Researcher: The target is an isochorismatase-like domain-containing protein from the Terrabacteria group: MKKSALLVIDVQNEMFQENDPVFEGDRLLHNLKQLIAKARSGGIPVFYIQHNDEGLKAGSEAWKINREIAPAMSDTIIQKTRPDSFFNTTLEEELKRKGIEHVILAGMQSELCVDTTCRRASSLGYDVTLVTDAHSTWNNSVLTAQQIIDHVNATLRWFADLKTTEEIVLTTEAGV

Our starting lead is a 71-residue minibinder: QIKRDLDEEFSEDDEQDILQYFLIYPAEFLSEANYDESEKLEMFEQFKKFFKENPDLDIDEAGEKFLEQQQ

Modelled complex:
């Protein structure tokens, strides 16, 4: 039986600005709260991945992890500067310390940090589960957000098991 | 900004902000062999006390000086 961790990717206040909120941000936060509650009740460690760049400076309101899914004392926060959550971060070191062999992915952006991290984790030898209704993005110049989400879910099945928030079972033991 | 009054507890919002800062530095506050949650909580309470006692320091400055004192 493989030990699991939940990775909550880039769910920071910048993504929920009233003038340009992430697609279905309220639904995303609702599903993330449910996932985090399942992880905590099942004894599954929660890792928050926190992005840093010119628009996400440490200490700013925009950079803070969203209060709706606030970290707890038992959680880990990983700082990154690239879409790949493993690139020049402490993520793999922290996962190995806890004996993690399976990562469960949620957060933003579907086609960037979520996609990149999913493929990287698979290539590093982790089992990966993508929570299909717990990642989101924005429209871009080519596709709507919904089209991007659907495409990511269709493509990433080659790298990950797909589960909805409701379907996923998070325990330290094999079973339902 | 976070209010610092020695006779008053931090608000829930301010405590969450301090916690998120503290969790960024887990390796620097706690050794990897020392992941006991009660010890982590004790260190967090010490950091909050230090931050409260040094109102002229912002949270980054307080974090740096607190870590220096742990050396």
């Amino acid at each position: 039986m493989k030990k699991s961790a939940l990775l909550v990717i880039d769910v920071q206040n910048e993504m929920f600005q009233e003038n340009d909120p992430v697609f279905e941000g309220d639904r995303l936060l609702h599903n993330l709260k449910q996932l985090i509650a399942k992880a905590r009740s099942g004894g599954i460690p929660v890792f928050y991945i926190q992005h840093n760049d010119e628009g996400l400076k440490a200490g700013s309101e925009a950079w803070k992890i969203n209060r709706e899914i606030a970290p707890a004392m038992s959680d880990t926060i990983i700082q990154k500067t690239r879409p790949d959550s493993f690139f020049n971060t402490t993520l793999e070191e922290e996962l190995k310390r806890k004996g993690i062999e399976h990562v469960i992915l949620a957060g933003m952006q579907s086609e960037l940090c979520v996609d990149t991290t999913c493929r990287r984790a698979s290539s590093l030898g982790y089992d990966v589960t993508l929570v299909t209704d717990a990642h989101s993005t924005w429209n871009n110049s080519v596709l709507t957000a919904q089209q991007i989400i659907d495409h990511v879910n269709a493509t990433l099945r080659w790298f990950a098991d797909l589960k909805t928030t409701e379907e996923i079972v998070l325990t330290t033991e094999a079973g339902v | 900004q976070i209010k610092r009054d020695l006779d008053e507890e931090f608000s829930e919002d301010d405590e969450q902000d301090i916690l998120q800062y503290f969790l960024i530095y887990p390796a620097e506050f706690l050794s990897e062999a020392n992941y006991d949650e009660s010890e982590k909580l004790e260190m967090f309470e010490q950091f909050k006390k230090f931050f409260k006692e040094n109102p002229d320091l912002d949270i980054d400055e307080a974090g740096e000086k607190f870590l220096e004192q742990q050396q």

Where does it sit?

Modeller: Its first helix lies along the target's loop from Lys64 to Met73, reaching Trp63, Ile77 and Gln79. Its second helix meets target Met73 and Ser74. All structures and binding outcomes here are computational estimates, not measurements.

Researcher: Does binding survive editing the binder's glutamine 20 to tryptophan, lysine 40 to tryptophan and leucine 41 to tyrosine?

Modeller: No, predicted binding weakens sharply, with no reliable pose. Gln20 and Lys40 originally hydrogen-bond to the target backbone at Ile65 and Met73, where bulky rings may fit poorly.

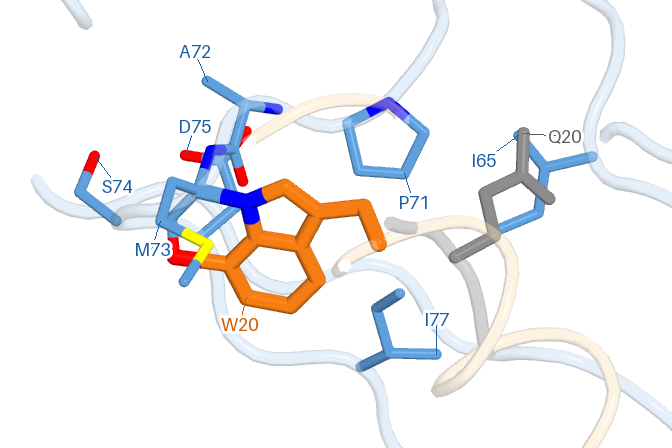
Glutamine 20 (gray) to tryptophan (orange), with target residues including Ile65 and Pro71 (blue). In every panel, a dashed line is a polar contact in that particular model; some don't hold up in repeat predictions, and the text doesn't count them.

Researcher: Sort leucine 19 to alanine, lysine 40 to valine and leucine 41 to phenylalanine: stronger, weaker or unchanged?

Modeller: Much weaker, as modelled, and its placement is uncertain. Alanine probably cannot fill Leu19's space against target Ala72 and Met73.

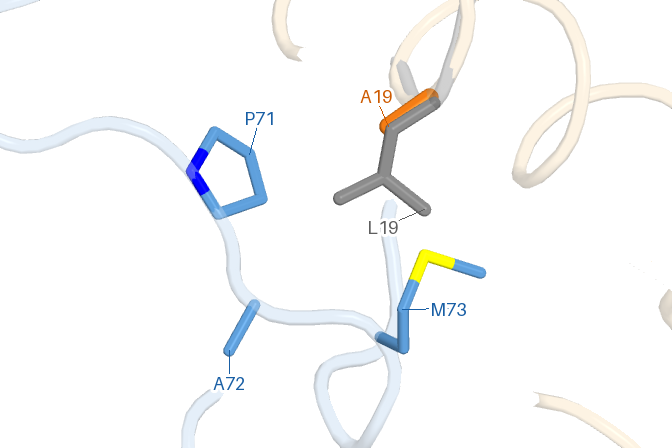
Leucine 19 to alanine, with target Pro71, Ala72 and Met73.

Researcher: Is glutamine 16 to leucine, isoleucine 24 to leucine and leucine 41 to isoleucine an improvement?

Modeller: No, a predicted step backward. Leu24 keeps isoleucine's partners, Ile41 meets target Met73, and binder Tyr21 gains contacts. But Leu16 loses the packing on target Arg67 and the hydrogen bond to Pro71's backbone, which may outweigh those gains.

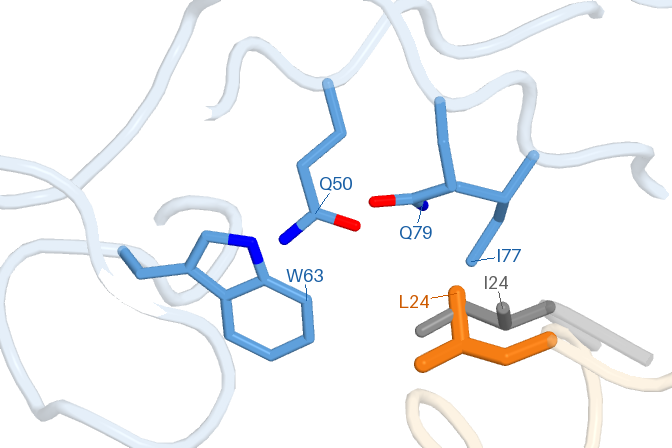
Isoleucine 24 to leucine, with target Trp63, Ile77 and Gln79.

Researcher: Does binding withstand aspartate 17 to histidine, phenylalanine 22 to glutamate and leucine 41 to glycine?

Modeller: No, computed binding falls steeply, leaving no trustworthy pose. The edits remove the acid that pairs with target Lys64 and the ring against Met73, while glycine may loosen the binder's second helix.

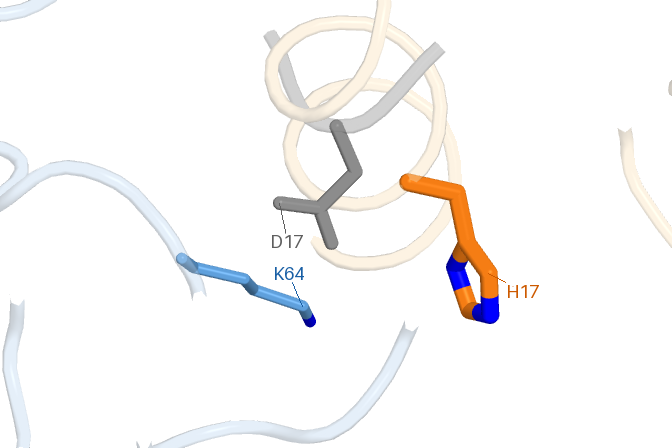
Aspartate 17 to histidine, overlaid on the lead's pose, with target Lys64.

Researcher: Stronger, weaker or unchanged: aspartate 13 to proline, leucine 23 to histidine and phenylalanine 44 to valine?

Modeller: Far weaker in prediction, with no clear docking. Proline cannot replace Asp13's salt bridge to target Arg67, and the other edits probably erode the hydrophobic cover over target Met73.

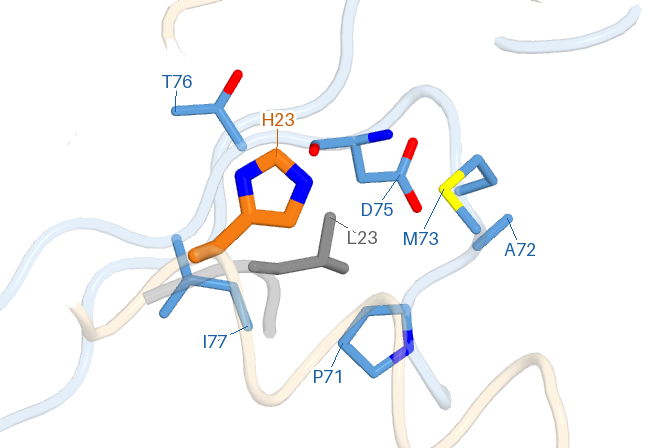
Leucine 23 to histidine, overlaid on the lead's pose, with target Met73 and Ile77.

Researcher: Do aspartate 13 to tyrosine, glutamate 32 to tryptophan and phenylalanine 44 to isoleucine improve on the current lead?

Modeller: No, a large predicted setback, without a dependable pose. Removing Glu32 might ease repulsion from target Glu93, but the variant also gives up Asp13's charge and Phe44's ring.

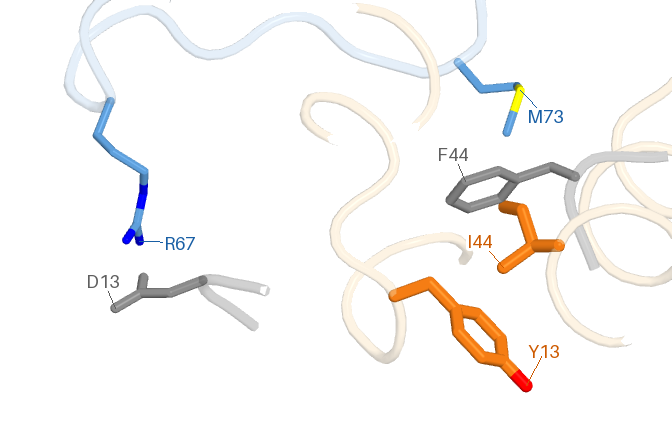
Aspartate 13 to tyrosine and phenylalanine 44 to isoleucine, overlaid on the lead's pose, with target Arg67 and Met73.

Researcher: Does binding survive glutamine 16 to glutamate, leucine 19 to valine and phenylalanine 44 to leucine?

Modeller: No, it is expected to weaken greatly, and the pose is unresolved. Glutamate cannot donate Gln16's hydrogen bond, and the smaller hydrophobic side chains may fall short of target Met73.

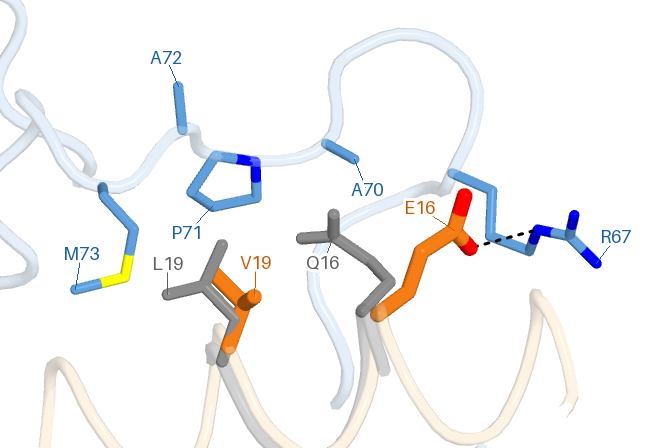
Glutamine 16 to glutamate and leucine 19 to valine, with target Arg67, Pro71 and Met73.

Researcher: How would you sort leucine 19 to phenylalanine, isoleucine 24 to glutamate and lysine 40 to glutamine?

Modeller: As a much weaker predicted binder, with no convincing placement. Ile24 normally rests against target Trp63, Ile77 and Gln79, a largely nonpolar patch that probably disfavors a charge.

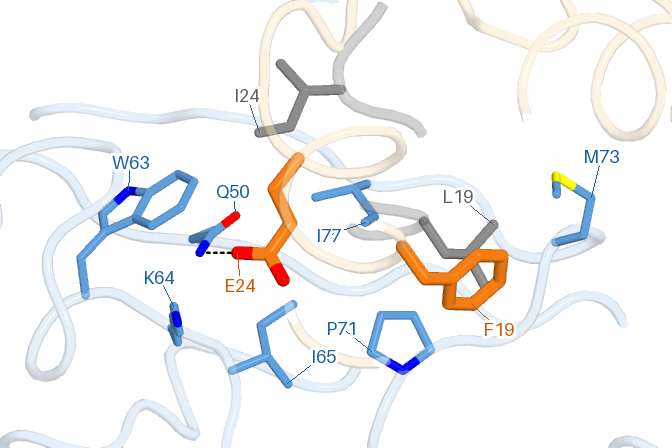
Isoleucine 24 to glutamate and leucine 19 to phenylalanine, with target Trp63, Met73 and Ile77.

Researcher: Is glutamine 20 to phenylalanine, isoleucine 24 to methionine and leucine 41 to glutamine an improvement?

Modeller: No, modelled binding declines. Phe20 trades a hydrogen bond for packing on target Gln50, Trp63 and Ile77, while Met24 keeps only Trp63. The ring may be crowding its neighbor.

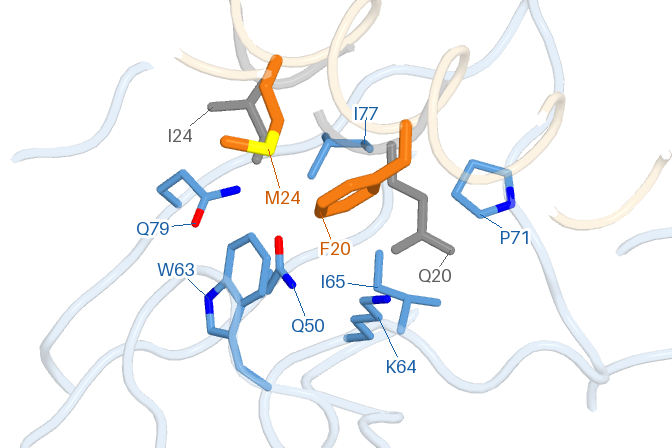
Glutamine 20 to phenylalanine and isoleucine 24 to methionine, with target Gln50, Trp63 and Ile77.

Researcher: Does binding hold with glutamine 16 to isoleucine, glutamine 20 to tryptophan and leucine 41 to tyrosine?

Modeller: No, it drops heavily in prediction, and no credible pose emerges. Both glutamines hydrogen-bond to the target's loop backbone, so replacing them may unmoor the first helix.

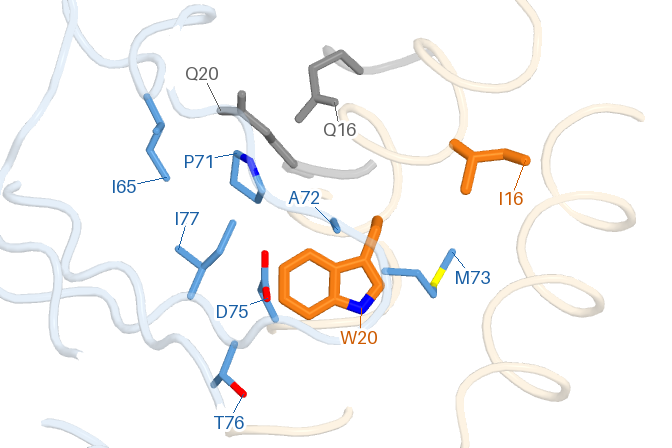
Glutamine 20 to tryptophan and glutamine 16 to isoleucine, overlaid on the lead's pose, with target Ile65 and Pro71.

Researcher: Stronger, weaker or unchanged: leucine 19 to tyrosine, glutamine 20 to methionine and leucine 23 to lysine?

Modeller: Much weaker, as computed, with its position in doubt. Both leucines lie against target Met73, and Leu23 also meets Ile77. A hydroxyl and a charge likely suit those greasy partners poorly.

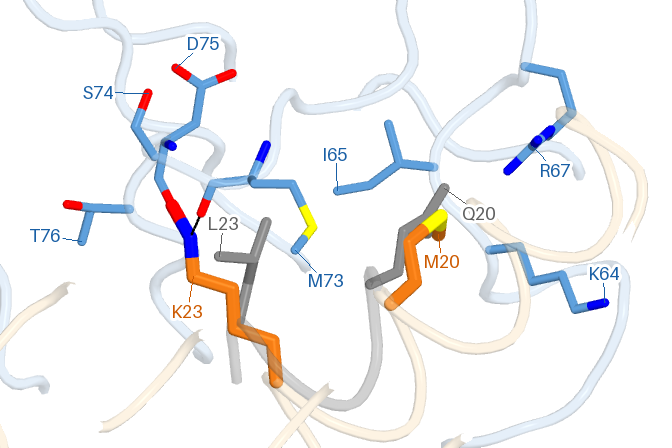
Glutamine 20 to methionine and leucine 23 to lysine, with target Ile65 and Met73.

Researcher: Do glutamine 16 to leucine, aspartate 17 to tyrosine and alanine 33 to glycine beat the current lead?

Modeller: No, predicted binding is far worse, with no settled pose. Ala33 has no steady target contact, so losing Gln16's hydrogen bond and Asp17's salt bridge seems the likelier cause.

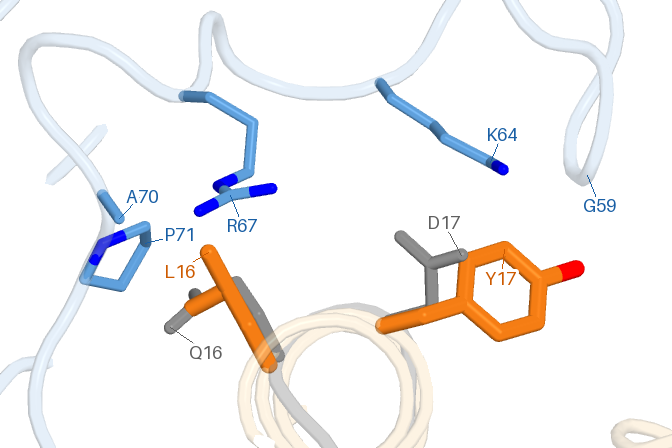
Aspartate 17 to tyrosine and glutamine 16 to leucine, overlaid on the lead's pose, with target Lys64 and Pro71.

Researcher: Does binding survive aspartate 13 to arginine, glutamate 37 to aspartate and lysine 40 to asparagine intact?

Modeller: No, it is predicted to weaken. Arg13 pairs with target Glu61 and makes a backbone hydrogen bond with Arg67, but brings like charges together there. The shorter Asp37 and Asn40 largely let go of target Ser74 and Met73, and binder Gln16 loses its hydrogen bond.

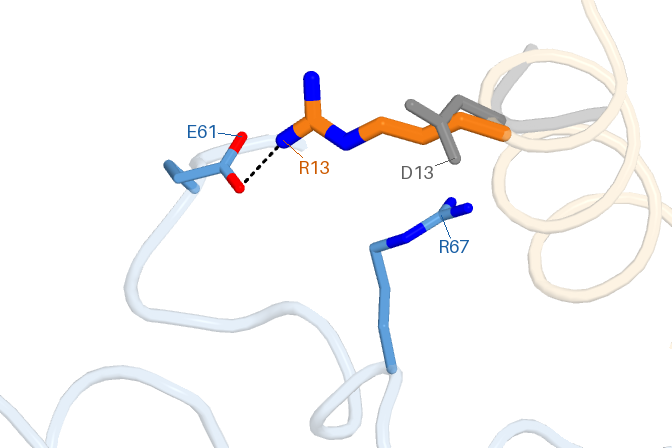
Aspartate 13 to arginine, with target Glu61 and Arg67.

Researcher: Sort glutamine 20 to glutamate, phenylalanine 29 to methionine and asparagine 34 to glycine: stronger, weaker or unchanged?

Modeller: Stronger, as modelled, so this variant becomes the current lead. Glu20 loses the hydrogen bond to target Ile65, keeps Pro71 and adds Ile77. Binder positions 29 and 34 have no steady target contact before or after, and the contacts don't clearly explain the gain.

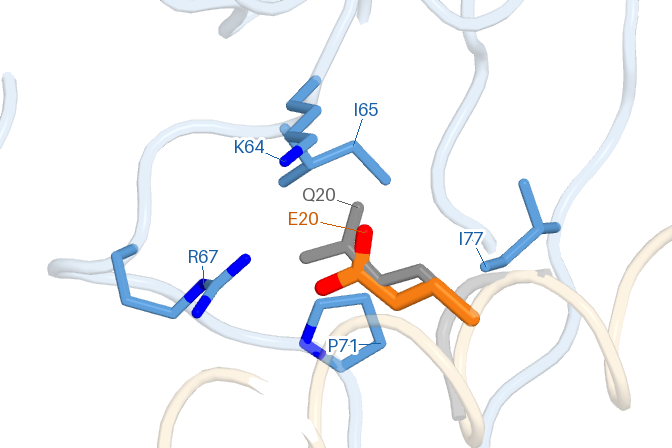
Glutamine 20 to glutamate, with target Ile65, Pro71 and Ile77.

Researcher: Is adding glutamate 28 to proline, leucine 41 to histidine and aspartate 60 to glutamine an improvement?

Modeller: Yes, a predicted improvement, and all three carry forward. His41 settles against target Met73, which leucine only grazes. Pro28 newly brushes target Glu94, while binder Gln60 stays off the interface. Better cover of Met73 may help, but cannot alone take the credit: Ile41 also packs there in a losing variant.

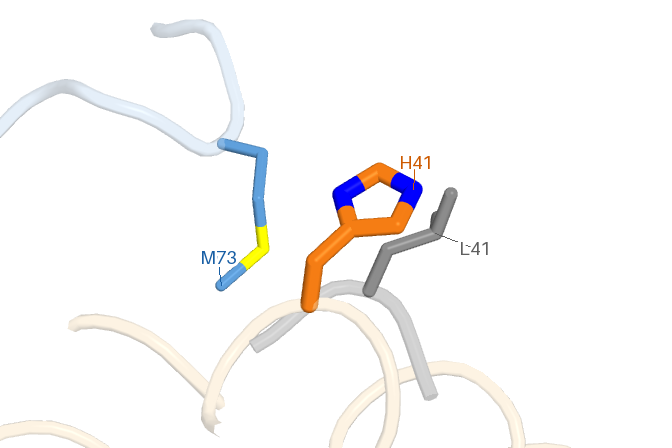
Leucine 41 to histidine, with target Met73.

Researcher: Does binding survive glutamate 15 to tyrosine, alanine 33 to arginine and tyrosine 35 to methionine?

Modeller: Yes, predicted binding is about the same, so the current lead stays. None of these positions steadily touches the target, before or after. Binder Lys40 gains hydrogen bonds to the target backbone at Met73 and Asp75, perhaps offset by binder Phe22 leaving Met73.

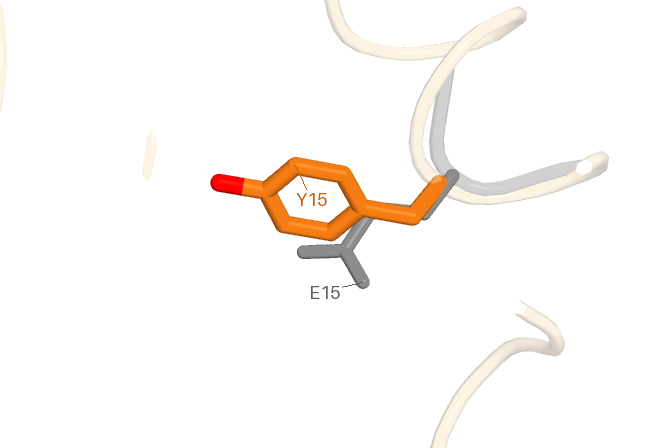
Glutamate 15 to tyrosine, with no target residue close enough to draw.

Researcher: Which design is best overall?

Modeller: The one carrying Glu20, Pro28, Met29, Gly34, His41 and Gln60, with a confident modelled interface and far better predicted binding than the start: QIKRDLDEEFSEDDEQDILEYFLIYPAPMLSEAGYDESEKHEMFEQFKKFFKENPDLDIQEAGEKFLEQQQ

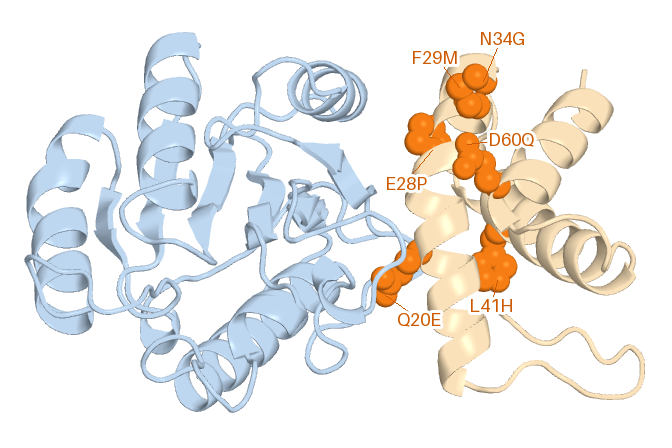
The final complex, with the target pale blue, the binder pale orange and the changed side chains as orange spheres.

Researcher: What does this target want from a binder?

Modeller: The predictions favor surrounding target Met73 with the binder's hydrophobic Leu19, Phe22, Leu23 and Phe44, joined by His41, and setting Ile24 against target Trp63 and Ile77. They favor acids at binder positions 13 and 17 for target Arg67 and Lys64, and a hydrogen-bond donor at 16 for target Pro71. Binder Glu32 pairs with target Arg97, and position 20 accepts glutamine or glutamate.

Because the edits come in groups, individual blame is inferred. Still, the predictions argue against large hydrophobic residues at 20, removing the polar anchors at 13, 16 and 17, and shrinking or charging the side chains that cover the target's hydrophobic patch.